Substitutions in an antibody Fv against an HxlR-type helix-turn-helix protein

The Fv covered a surface of helices, short loops and adjoining strands on an HTH hxlR-type domain-containing protein from Microbacteriaceae. All structures and effects described here come from structure prediction rather than measurement, and real binding may differ.

Target sequence: MTALPAETNFTLDPDADALCREPSSRALVRDVFSLTSDKWSMSVIRALAAGPVRFTHLMADIPGISHRMLTRTLRALERDGLVSRTSYPESPPRVEYELTTLGTTLSEPVRAFIDWTQRHRAEIEESRARFDG

Starting Fv: VH: DVQLQESGPSLVKPSQTLSLTCSVTGDSVTRFHISWIRKFPGNRLEYMGYVGTQGKKIYNPSLKSRISITRDTSKNQYYLDLNSVTTEDTATYYCANGGFEYWGQGTLVTVSA VL: DIVLTQSPATLSVTPGNSVSLSCRASQSVLGALHWYQQKSHESPRLLIKFETRLLSGIPSRFSGSGSGTDFTLSINSVETEDFGMYFCQQFFGFQLTFGGGTKLEIK

Predicted starting complex, target first:
């Protein structure tokens, strides 16, 4: 972005712009954004929204998910810091999963997107209808 | 079997702190995560908040300035403190686990001069 | 805030007939909706998780359905033990809210 007509407290930060162009920063933004459209990740986040849940109850609460897919999804969410895993000493061991504080904040951008889409649904559908003819 | 039971005073004066205890009994009790819910006269239910594993706390924003939920893991007890009560805080108070499969019997607390 | 509006407030029914109880959300709840029963002098009892999943031990005459913002609890062939209050609850994000309830009573 080139110069604005006046310096009115609006100054582009060249370091911020450079960060947006970094391959690793774009990859992270893309990965986190794609999470919101991933069927299994969002199903797990929804199932954990009311508090900690055991692995077997998560499987029961997410129809169609396999043991392998739930394990992979939970590992990915844990790696991203969105889910924490707690193991309790029992026979057999009891394992519970819970949204982290970071994980619970993901509801804000998801809700904002859904709200925007719902508020503008009629306008978007009308535009699509006009375009398609 | 898991059982939850609320205990505490049935009468609290305005401006005081309402303090309740949820006692959890049964086999696998040390890993419970407790929510507090209240039911007003007229049958309206209000979620109050919870404390989860590792001390995570989620409070209803409308109560956030007045509420504190804590636990004593050695006693399997969970505590609700609600400060500066008014007559509008008169309700039946319940504790429930995080999945809401298990609820206490509820305890009626009346806030009155 | 997501507001849940339940209707009707009171529903009178003769045992043996079927009923449907409505819960409408002000915003999408994305499958994060539970149904509860509360009989006189009892605590709430979870019936249905995640819009449609019947809990173990709940009679099969209960079912949940709906999509988007409109949800229905159906009871086929109501029995006398079914009378009481019914609540919906949403829990998408941090905003856990309950509906105002429907009283199911004998006609």
């Amino acid at each position: 972005m080139t110069a604005l007509p006046a310096e009115t407290n609006f100054t582009l930060d060249p370091d911020a712009d450079a960060l947006c162009r970094e391959p690793s920063s774009r990859a992270l933004v893309r990965d986190v954004f794609s999470l919101t459209s991933d069927k299994w990740s969002m199903s797990v986040i929804r199932a954990l929204a009311a508090g900690p849940v055991r692995f077997t109850h998560l499987m029961a609460d997410i129809p169609g998910i396999s043991h392998r897919m739930l394990t992979r999804t939970l590992r990915a969410l844990e790696r991203d810091g969105l889910v924490s895993r707690t193991s309790y000493p029992e026979s057999p061991p009891r394992v519970e999963y819970e949204l982290t504080t970071l994980g619970t904040t993901l509801s804000e951008p998801v809700r904002a997107f859904i709200d925007w889409t719902q508020r503008h649904r009629a306008e978007i559908e009308e535009s699509r209808a006009r375009f398609d003819g | 079997d898991v059982q939850l039971q609320e205990s505490g005073p049935s009468l609290v004066k305005p401006s005081q702190t309402l303090s309740l205890t949820c006692s959890v009994t049964g086999d696998s009790v040390t890993r419970f995560h407790i929510s507090w819910i209240r039911k007003f006269p007229g049958n309206r239910l209000e979620y109050m908040g919870y404390v989860g594993t590792q001390g995570k706390k989620i409070y209803n924003p409308s109560l956030k300035s007045r509420i504190s939920i804590t636990r004593d893991t050695s006693k399997n007890q969970y505590y609700l403190d609600l400060n500066s009560v008014t007559t509008e805080d008169t309700a039946t108070y319940y504790c429930a686990n995080g999945g809401f499969e298990y609820w206490g019997q509820g305890t009626l607390v009346t806030v009155s001069a | 805030d997501i507001v849940l509006t339940q209707s009707p407030a009171t529903l009178s029914v003769t045992p043996g007939n079927s009923v449907s109880l409505s819960c409408r959300a002000s915003q999408s709840v994305l499958g994060a909706l539970h149904w509860y029963q509360q009989k006189s002098h009892e605590s709430p009892r979870l019936l249905i998780k995640f819009e449609t999943r019947l809990l173990s031990g709940i009679p099969s005459r209960f079912s949940g359905s709906g999509s988007g913002t409109d949800f229905t609890l159906s009871i086929n062939s109501v029995e006398t033990e079914d009378f009481g209050m019914y609540f919906c609850q949403q829990f998408f994000g941090f905003q856990l809210t309950f509906g105002g309830g429907t009283k199911l009573e004998i006609k």

HC and LC mark heavy- and light-chain residues; residues without a prefix belong to the target. Numbering is sequential along each chain, not by an antibody scheme. Initially the LC lay against the helices bearing Arg46, Asp61 and Arg111, the HC reached the strands around Tyr88 and Glu98, and both chains met at Ala50. Each mutant was built on and compared with the baseline, the best design up to that point.

1. LC L96F, in CDR-L3, was predicted to bind better and became the baseline. The leucine had made no steady contact, whereas the phenylalanine packed against Ala49 and Ala50, plausibly a gain from covering these small nonpolar residues. Elsewhere, LC Arg53 traded its contact with Pro63 for a salt bridge to Asp61, and HC Ser28 lost its backbone hydrogen bond to Arg94.

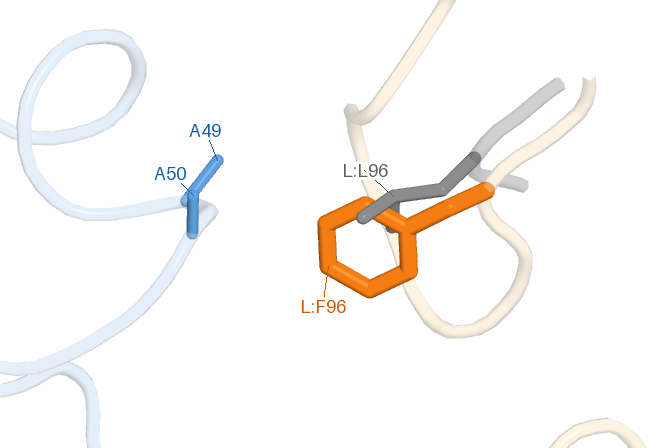
LC L96F beside Ala49 and Ala50, with the old side chain in gray, the new one in orange and target residues in blue. Only one of the repeated predictions is pictured each time, with dashes for its possible hydrogen bonds; the text counts only contacts that most of the models share.

2. With HC H33N, in CDR-H1, predicted binding was unchanged, and the histidine stayed. It had rested on Gly51 and Pro52 and hydrogen-bonded to the Pro52 backbone. The smaller asparagine kept only the packing on Pro52, suggesting that the hydrogen bond contributed little.

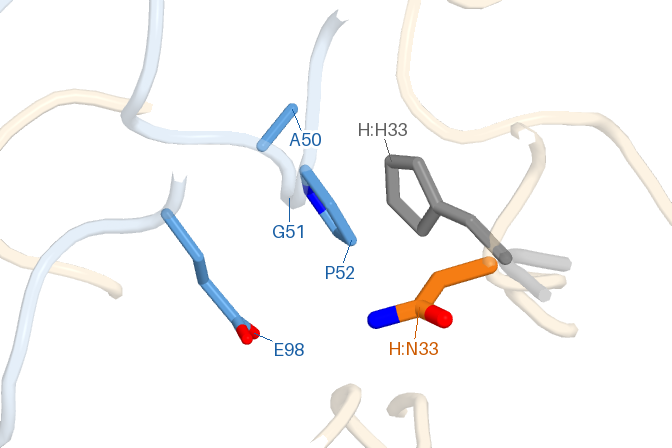
HC H33N with Ala50, Gly51, Pro52 and Glu98.

3. HC H33R/G99M, in CDR-H1 and CDR-H3, sharply reduced predicted binding and was dropped. HC His33 had lain against the Gly51–Pro52 loop, while HC Gly99 had no steady contact. The mutant could not be placed reliably on the target. Two long side chains may have crowded this loop, but neither was tested alone.

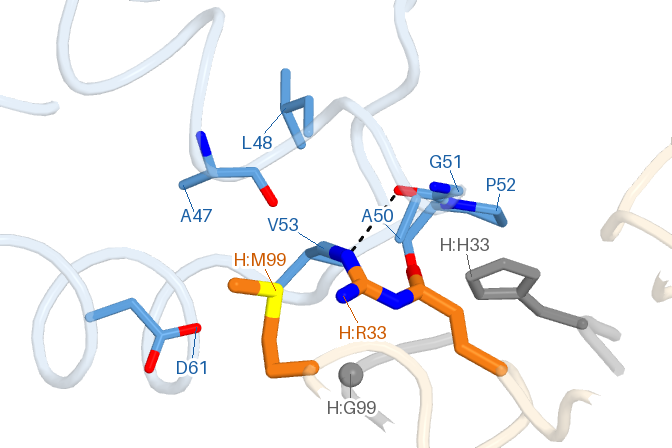
HC H33R/G99M near Ala50, Gly51, Pro52 and their neighbors.

4. HC F100I with LC S28D was predicted to bind worse, so the baseline stood. In CDR-H3, isoleucine lost the phenylalanine's packing on Ala50. In CDR-L1, the serine's backbone hydrogen bond to Arg111 disappeared, and aspartate only grazed Ile114 and Gln118. HC Thr53 also lost its backbone bond to Glu98, and new packing by LC Phe92 and LC Phe94 evidently did not compensate. Either substitution could have been responsible.

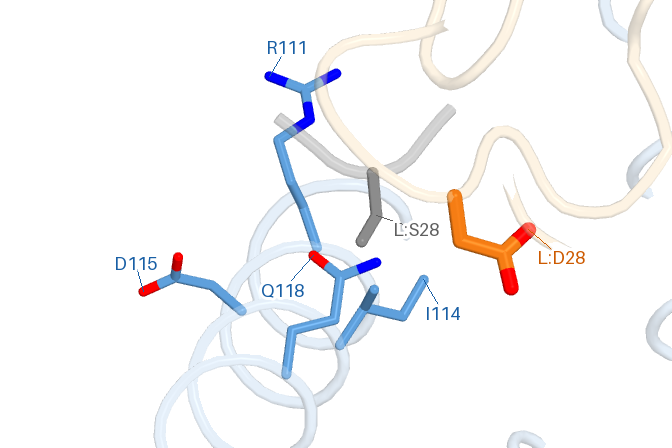
LC S28D with Arg111, Ile114, Asp115 and Gln118.

5. LC R53N, in CDR-L2, left predicted binding about the same and was not kept. The arginine had packed on Asp61, formed a salt bridge with it and hydrogen-bonded to the backbone of Ala60 and Asp61. Asparagine simply leaned on Pro63. That polar network therefore seemed dispensable, perhaps because water competes well for such interactions at an interface edge.

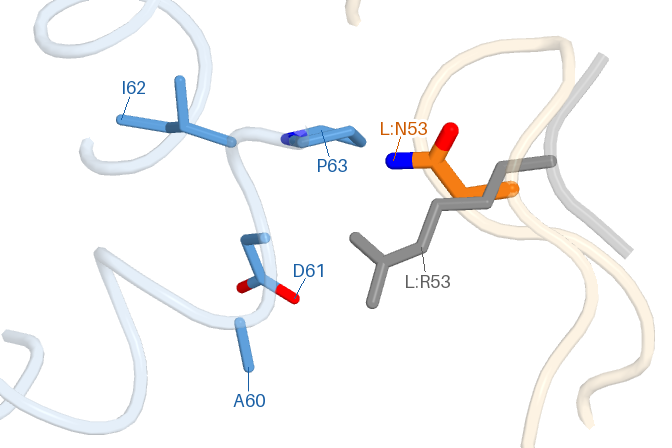
LC R53N with Ala60, Asp61, Ile62 and Pro63.

6. Predicted binding improved with HC G52L and LC F96K, and both were carried forward. In CDR-H2, leucine packed against Glu98, which glycine had hardly reached. In CDR-L3, lysine gave up the ring's packing on Ala49 and Ala50 and just brushed Ala49. LC Ser28 gained packing on Ile114 and a backbone hydrogen bond to Asp115, and LC Phe92 a backbone bond to Arg111, while HC Tyr50 left Gly51 and HC Lys56 lost its bond to the Leu99 backbone. The credit could not be divided, but a ring at LC 96 was apparently not required.

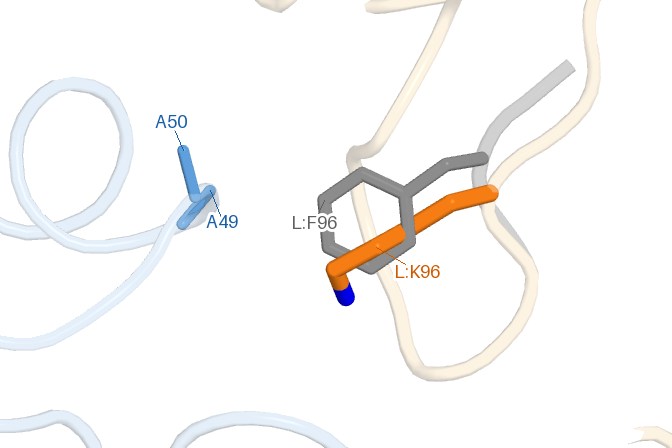
LC F96K beside Ala49 and Ala50.

7. LC F92W, in CDR-L3, made no appreciable difference to predicted binding, and phenylalanine was retained. Tryptophan kept the packing on Ile45 and Ser107 and the backbone hydrogen bond to Arg111. It also reached Met42, Arg46 and Val110 and bonded to the Ser107 backbone. There seemed to be room between these helices for a larger ring, though the contacts did not explain why filling it brought no gain.

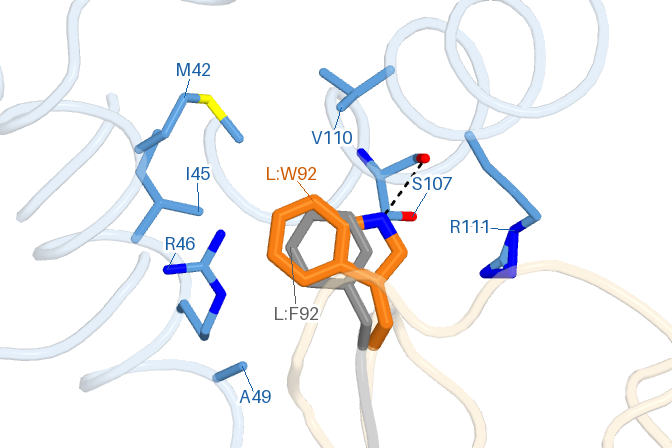
LC F92W among Met42, Ile45, Arg46, Ala49, Ser107, Val110 and Arg111.

8. LC F91Q, also in CDR-L3, was predicted to bind far worse and was discarded. The phenylalanine had covered Ala49 and Ala50; with glutamine, no dependable binding orientation emerged. Alanine side chains offer a polar amide nothing to bond with, so this patch probably needed the nonpolar cover.

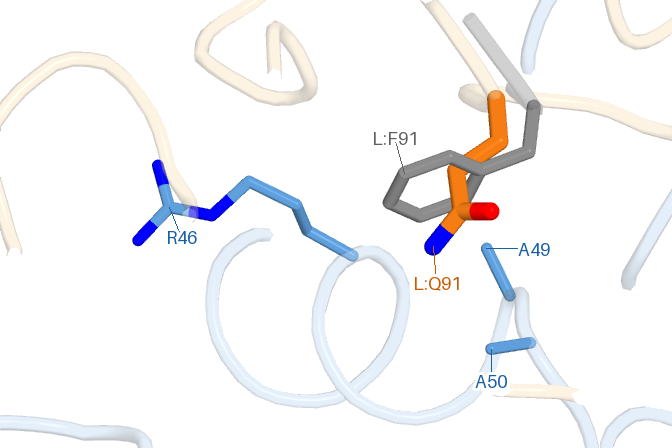
LC F91Q with Arg46, Ala49 and Ala50.

9. Combining HC K56L in CDR-H2 with LC F91R greatly reduced predicted binding, and neither was kept. The lysine had rested on Thr101 and the phenylalanine on Ala49 and Ala50, but the mutant's placement was uncertain. As with glutamine, losing the ring at LC 91 may have been enough, here with a positive charge introduced near Arg46. The leucine's own effect remained unknown.

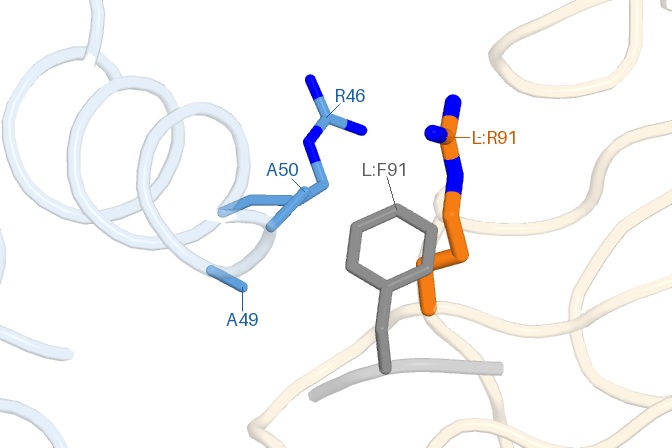
LC F91R with Arg46, Ala49 and Ala50.

10. HC G99S with LC A32G, in CDR-H3 and CDR-L1, was predicted to bind worse and was set aside. Serine lost the glycine's marginal contact with Ala50, and LC 32 only skimmed Arg46 before and after. The larger changes were indirect: HC Phe100 came off Ala50, and LC Ser28 off Ile114 and Asp115. LC Glu51 gained a salt bridge to Arg46 and LC Lys96 a hydrogen bond to the Ala50 backbone, apparently too little in return. Either small residue may have helped position its loop.

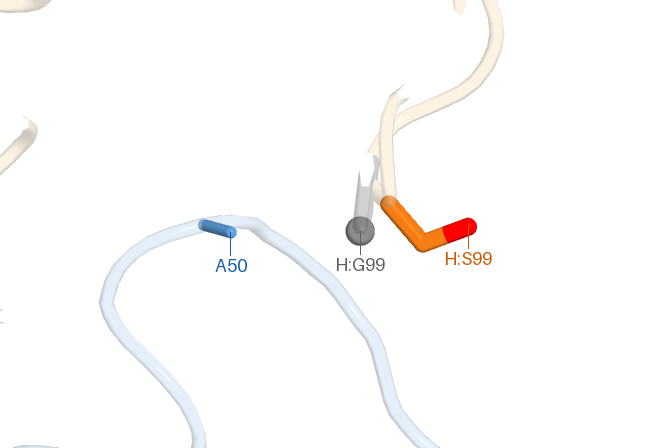
HC G99S beside Ala50.

11. Predicted binding fell steeply with LC G31Q/K96V, in CDR-L1 and CDR-L3, and the baseline remained. The glycine had only lightly touched Arg46, and the lysine Ala49, yet the mutant had no credible docked position. Such faint contacts did not explain the loss. Glutamine may have lacked room or distorted a loop that relied on glycine, but the valine could not be excluded.

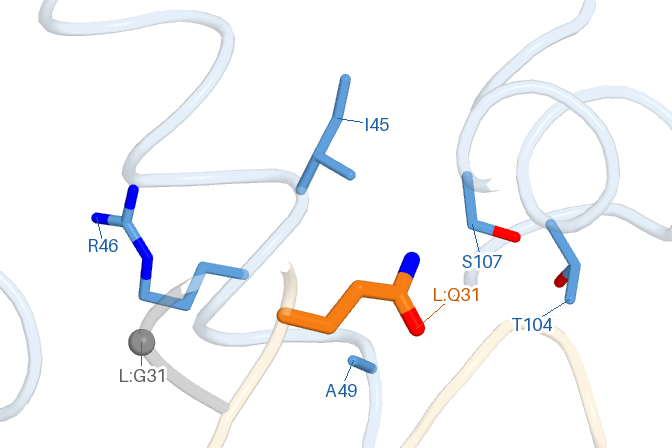
LC G31Q, laid onto the baseline's pose, with Ile45, Arg46, Ala49, Thr104 and Ser107.

12. HC L52M, in CDR-H2, was predicted to bind better and became the new baseline. Leucine had packed on Glu98, whereas methionine packed on Thr100, in the loop just beyond that strand. Its flexible, unbranched chain may have found a better nonpolar partner in the threonine than leucine had in the glutamate.

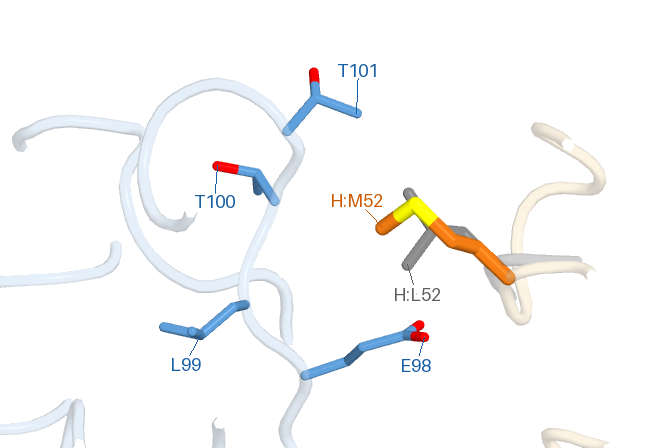
HC L52M with Glu98, Leu99, Thr100 and Thr101.

13. HC K56R, in CDR-H2, reduced predicted binding and was not adopted. Arginine kept the lysine's packing on Thr101 and added a hydrogen bond to it, so the local contacts did not account for the result. Farther away, HC Arg31 came close to Arg94, a possible source of repulsion, and LC Phe92 shifted from Val110 to Ile45.

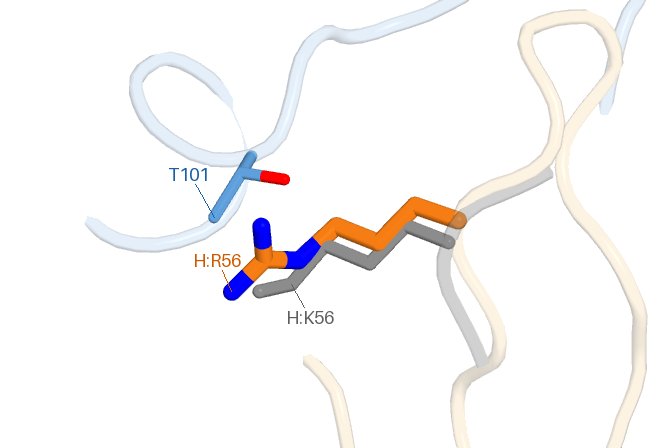
HC K56R beside Thr101.

14. For HC H33M, in CDR-H1, predicted binding was essentially unchanged, so histidine again stayed. Methionine packed on Gly51 and Pro52 just as histidine had, although HC Lys56 lost touch with Thr101. Together with the asparagine mutant, this suggested that moderate bulk against Pro52 sufficed, whether polar or not.

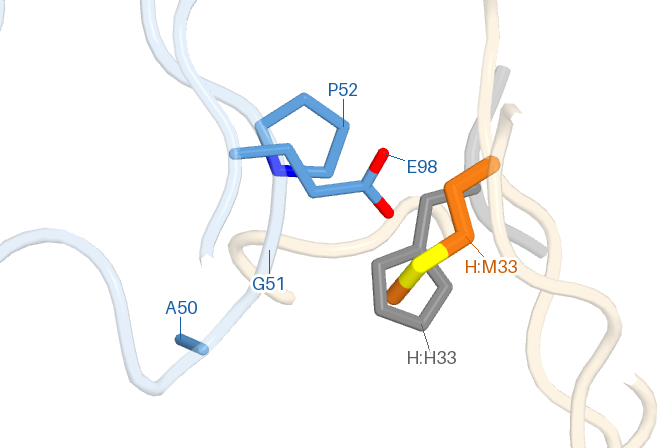
HC H33M with Ala50, Gly51, Pro52 and Glu98.

15. LC F50D, in CDR-L2, was predicted to bind much worse and was rejected. The ring had packed against Arg46, Ala47 and Asp61, while aspartate held no steady contact, even with the oppositely charged Arg46. LC Arg53 also lost its bond to the Ala60 backbone, and LC Phe92 moved from Val110 to Ile45. Lost packing, perhaps compounded by repulsion from Asp61, was the likely cause.

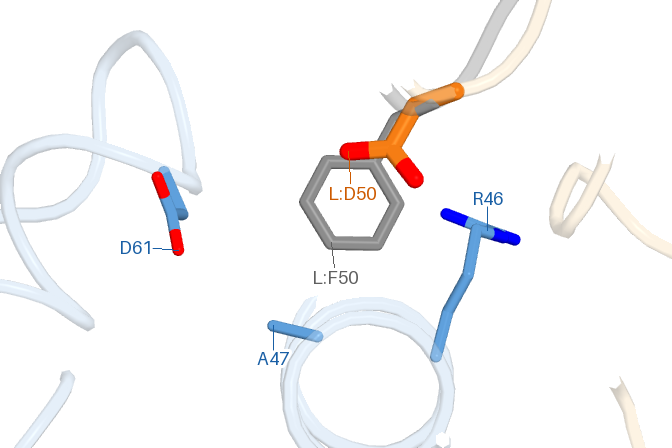
LC F50D with Arg46, Ala47 and Asp61.

16. With HC T53K, in CDR-H2, predicted binding was reduced, and threonine was kept. It had hydrogen-bonded to Glu98 through both backbone and side chain. Lysine formed no salt bridge with that glutamate, instead packing on Thr86 and bonding to it. HC His33 lost contact with Gly51, and LC Arg53 gained contact with Pro63. The short hydroxyl side chain probably suited Glu98 better than a long, charged one.

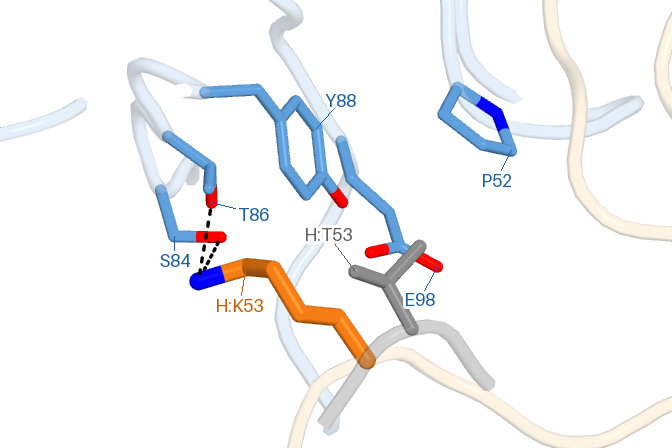
HC T53K with Pro52, Ser84, Thr86, Tyr88 and Glu98.

The best design overall was mutant 12, which differed from the start by HC G52M and LC L96K. It was predicted to bind far better than the starting Fv, with a confidently modelled interface.

Final Fv: VH: DVQLQESGPSLVKPSQTLSLTCSVTGDSVTRFHISWIRKFPGNRLEYMGYVMTQGKKIYNPSLKSRISITRDTSKNQYYLDLNSVTTEDTATYYCANGGFEYWGQGTLVTVSA VL: DIVLTQSPATLSVTPGNSVSLSCRASQSVLGALHWYQQKSHESPRLLIKFETRLLSGIPSRFSGSGSGTDFTLSINSVETEDFGMYFCQQFFGFQKTFGGGTKLEIK

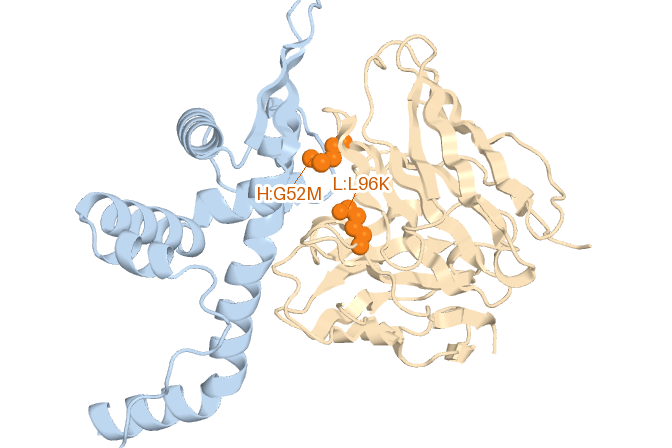
The final complex, with the target in pale blue, the Fv in pale orange and side chains that differ from the start as orange spheres.

The predictions favored aromatic cover at the center of this site: LC Phe91 over Ala49 and Ala50, and LC Phe50 across Arg46, Ala47 and Asp61. HC Phe100 on Ala50 probably contributed too, though it was never changed alone. On the strand side, they favored methionine at HC 52 against Thr100, threonine at HC 53 bonded to Glu98, and lysine over arginine at HC 56. LC Ser28, LC Leu30 and LC Phe92 held the helix from Ser107 to Asp115, with phenylalanine or tryptophan equally acceptable at LC 92. HC 33 accepted histidine, asparagine or methionine, and LC 53 did not need its salt bridge.

The predictions argued most strongly against polar or charged replacements for the rings at LC 50 and LC 91. More tentatively, since these positions changed only in pairs, they favored keeping HC Gly99, LC Gly31 and LC Ala32. An added hydrogen bond or a nearby opposite charge was not in itself enough to improve predicted binding.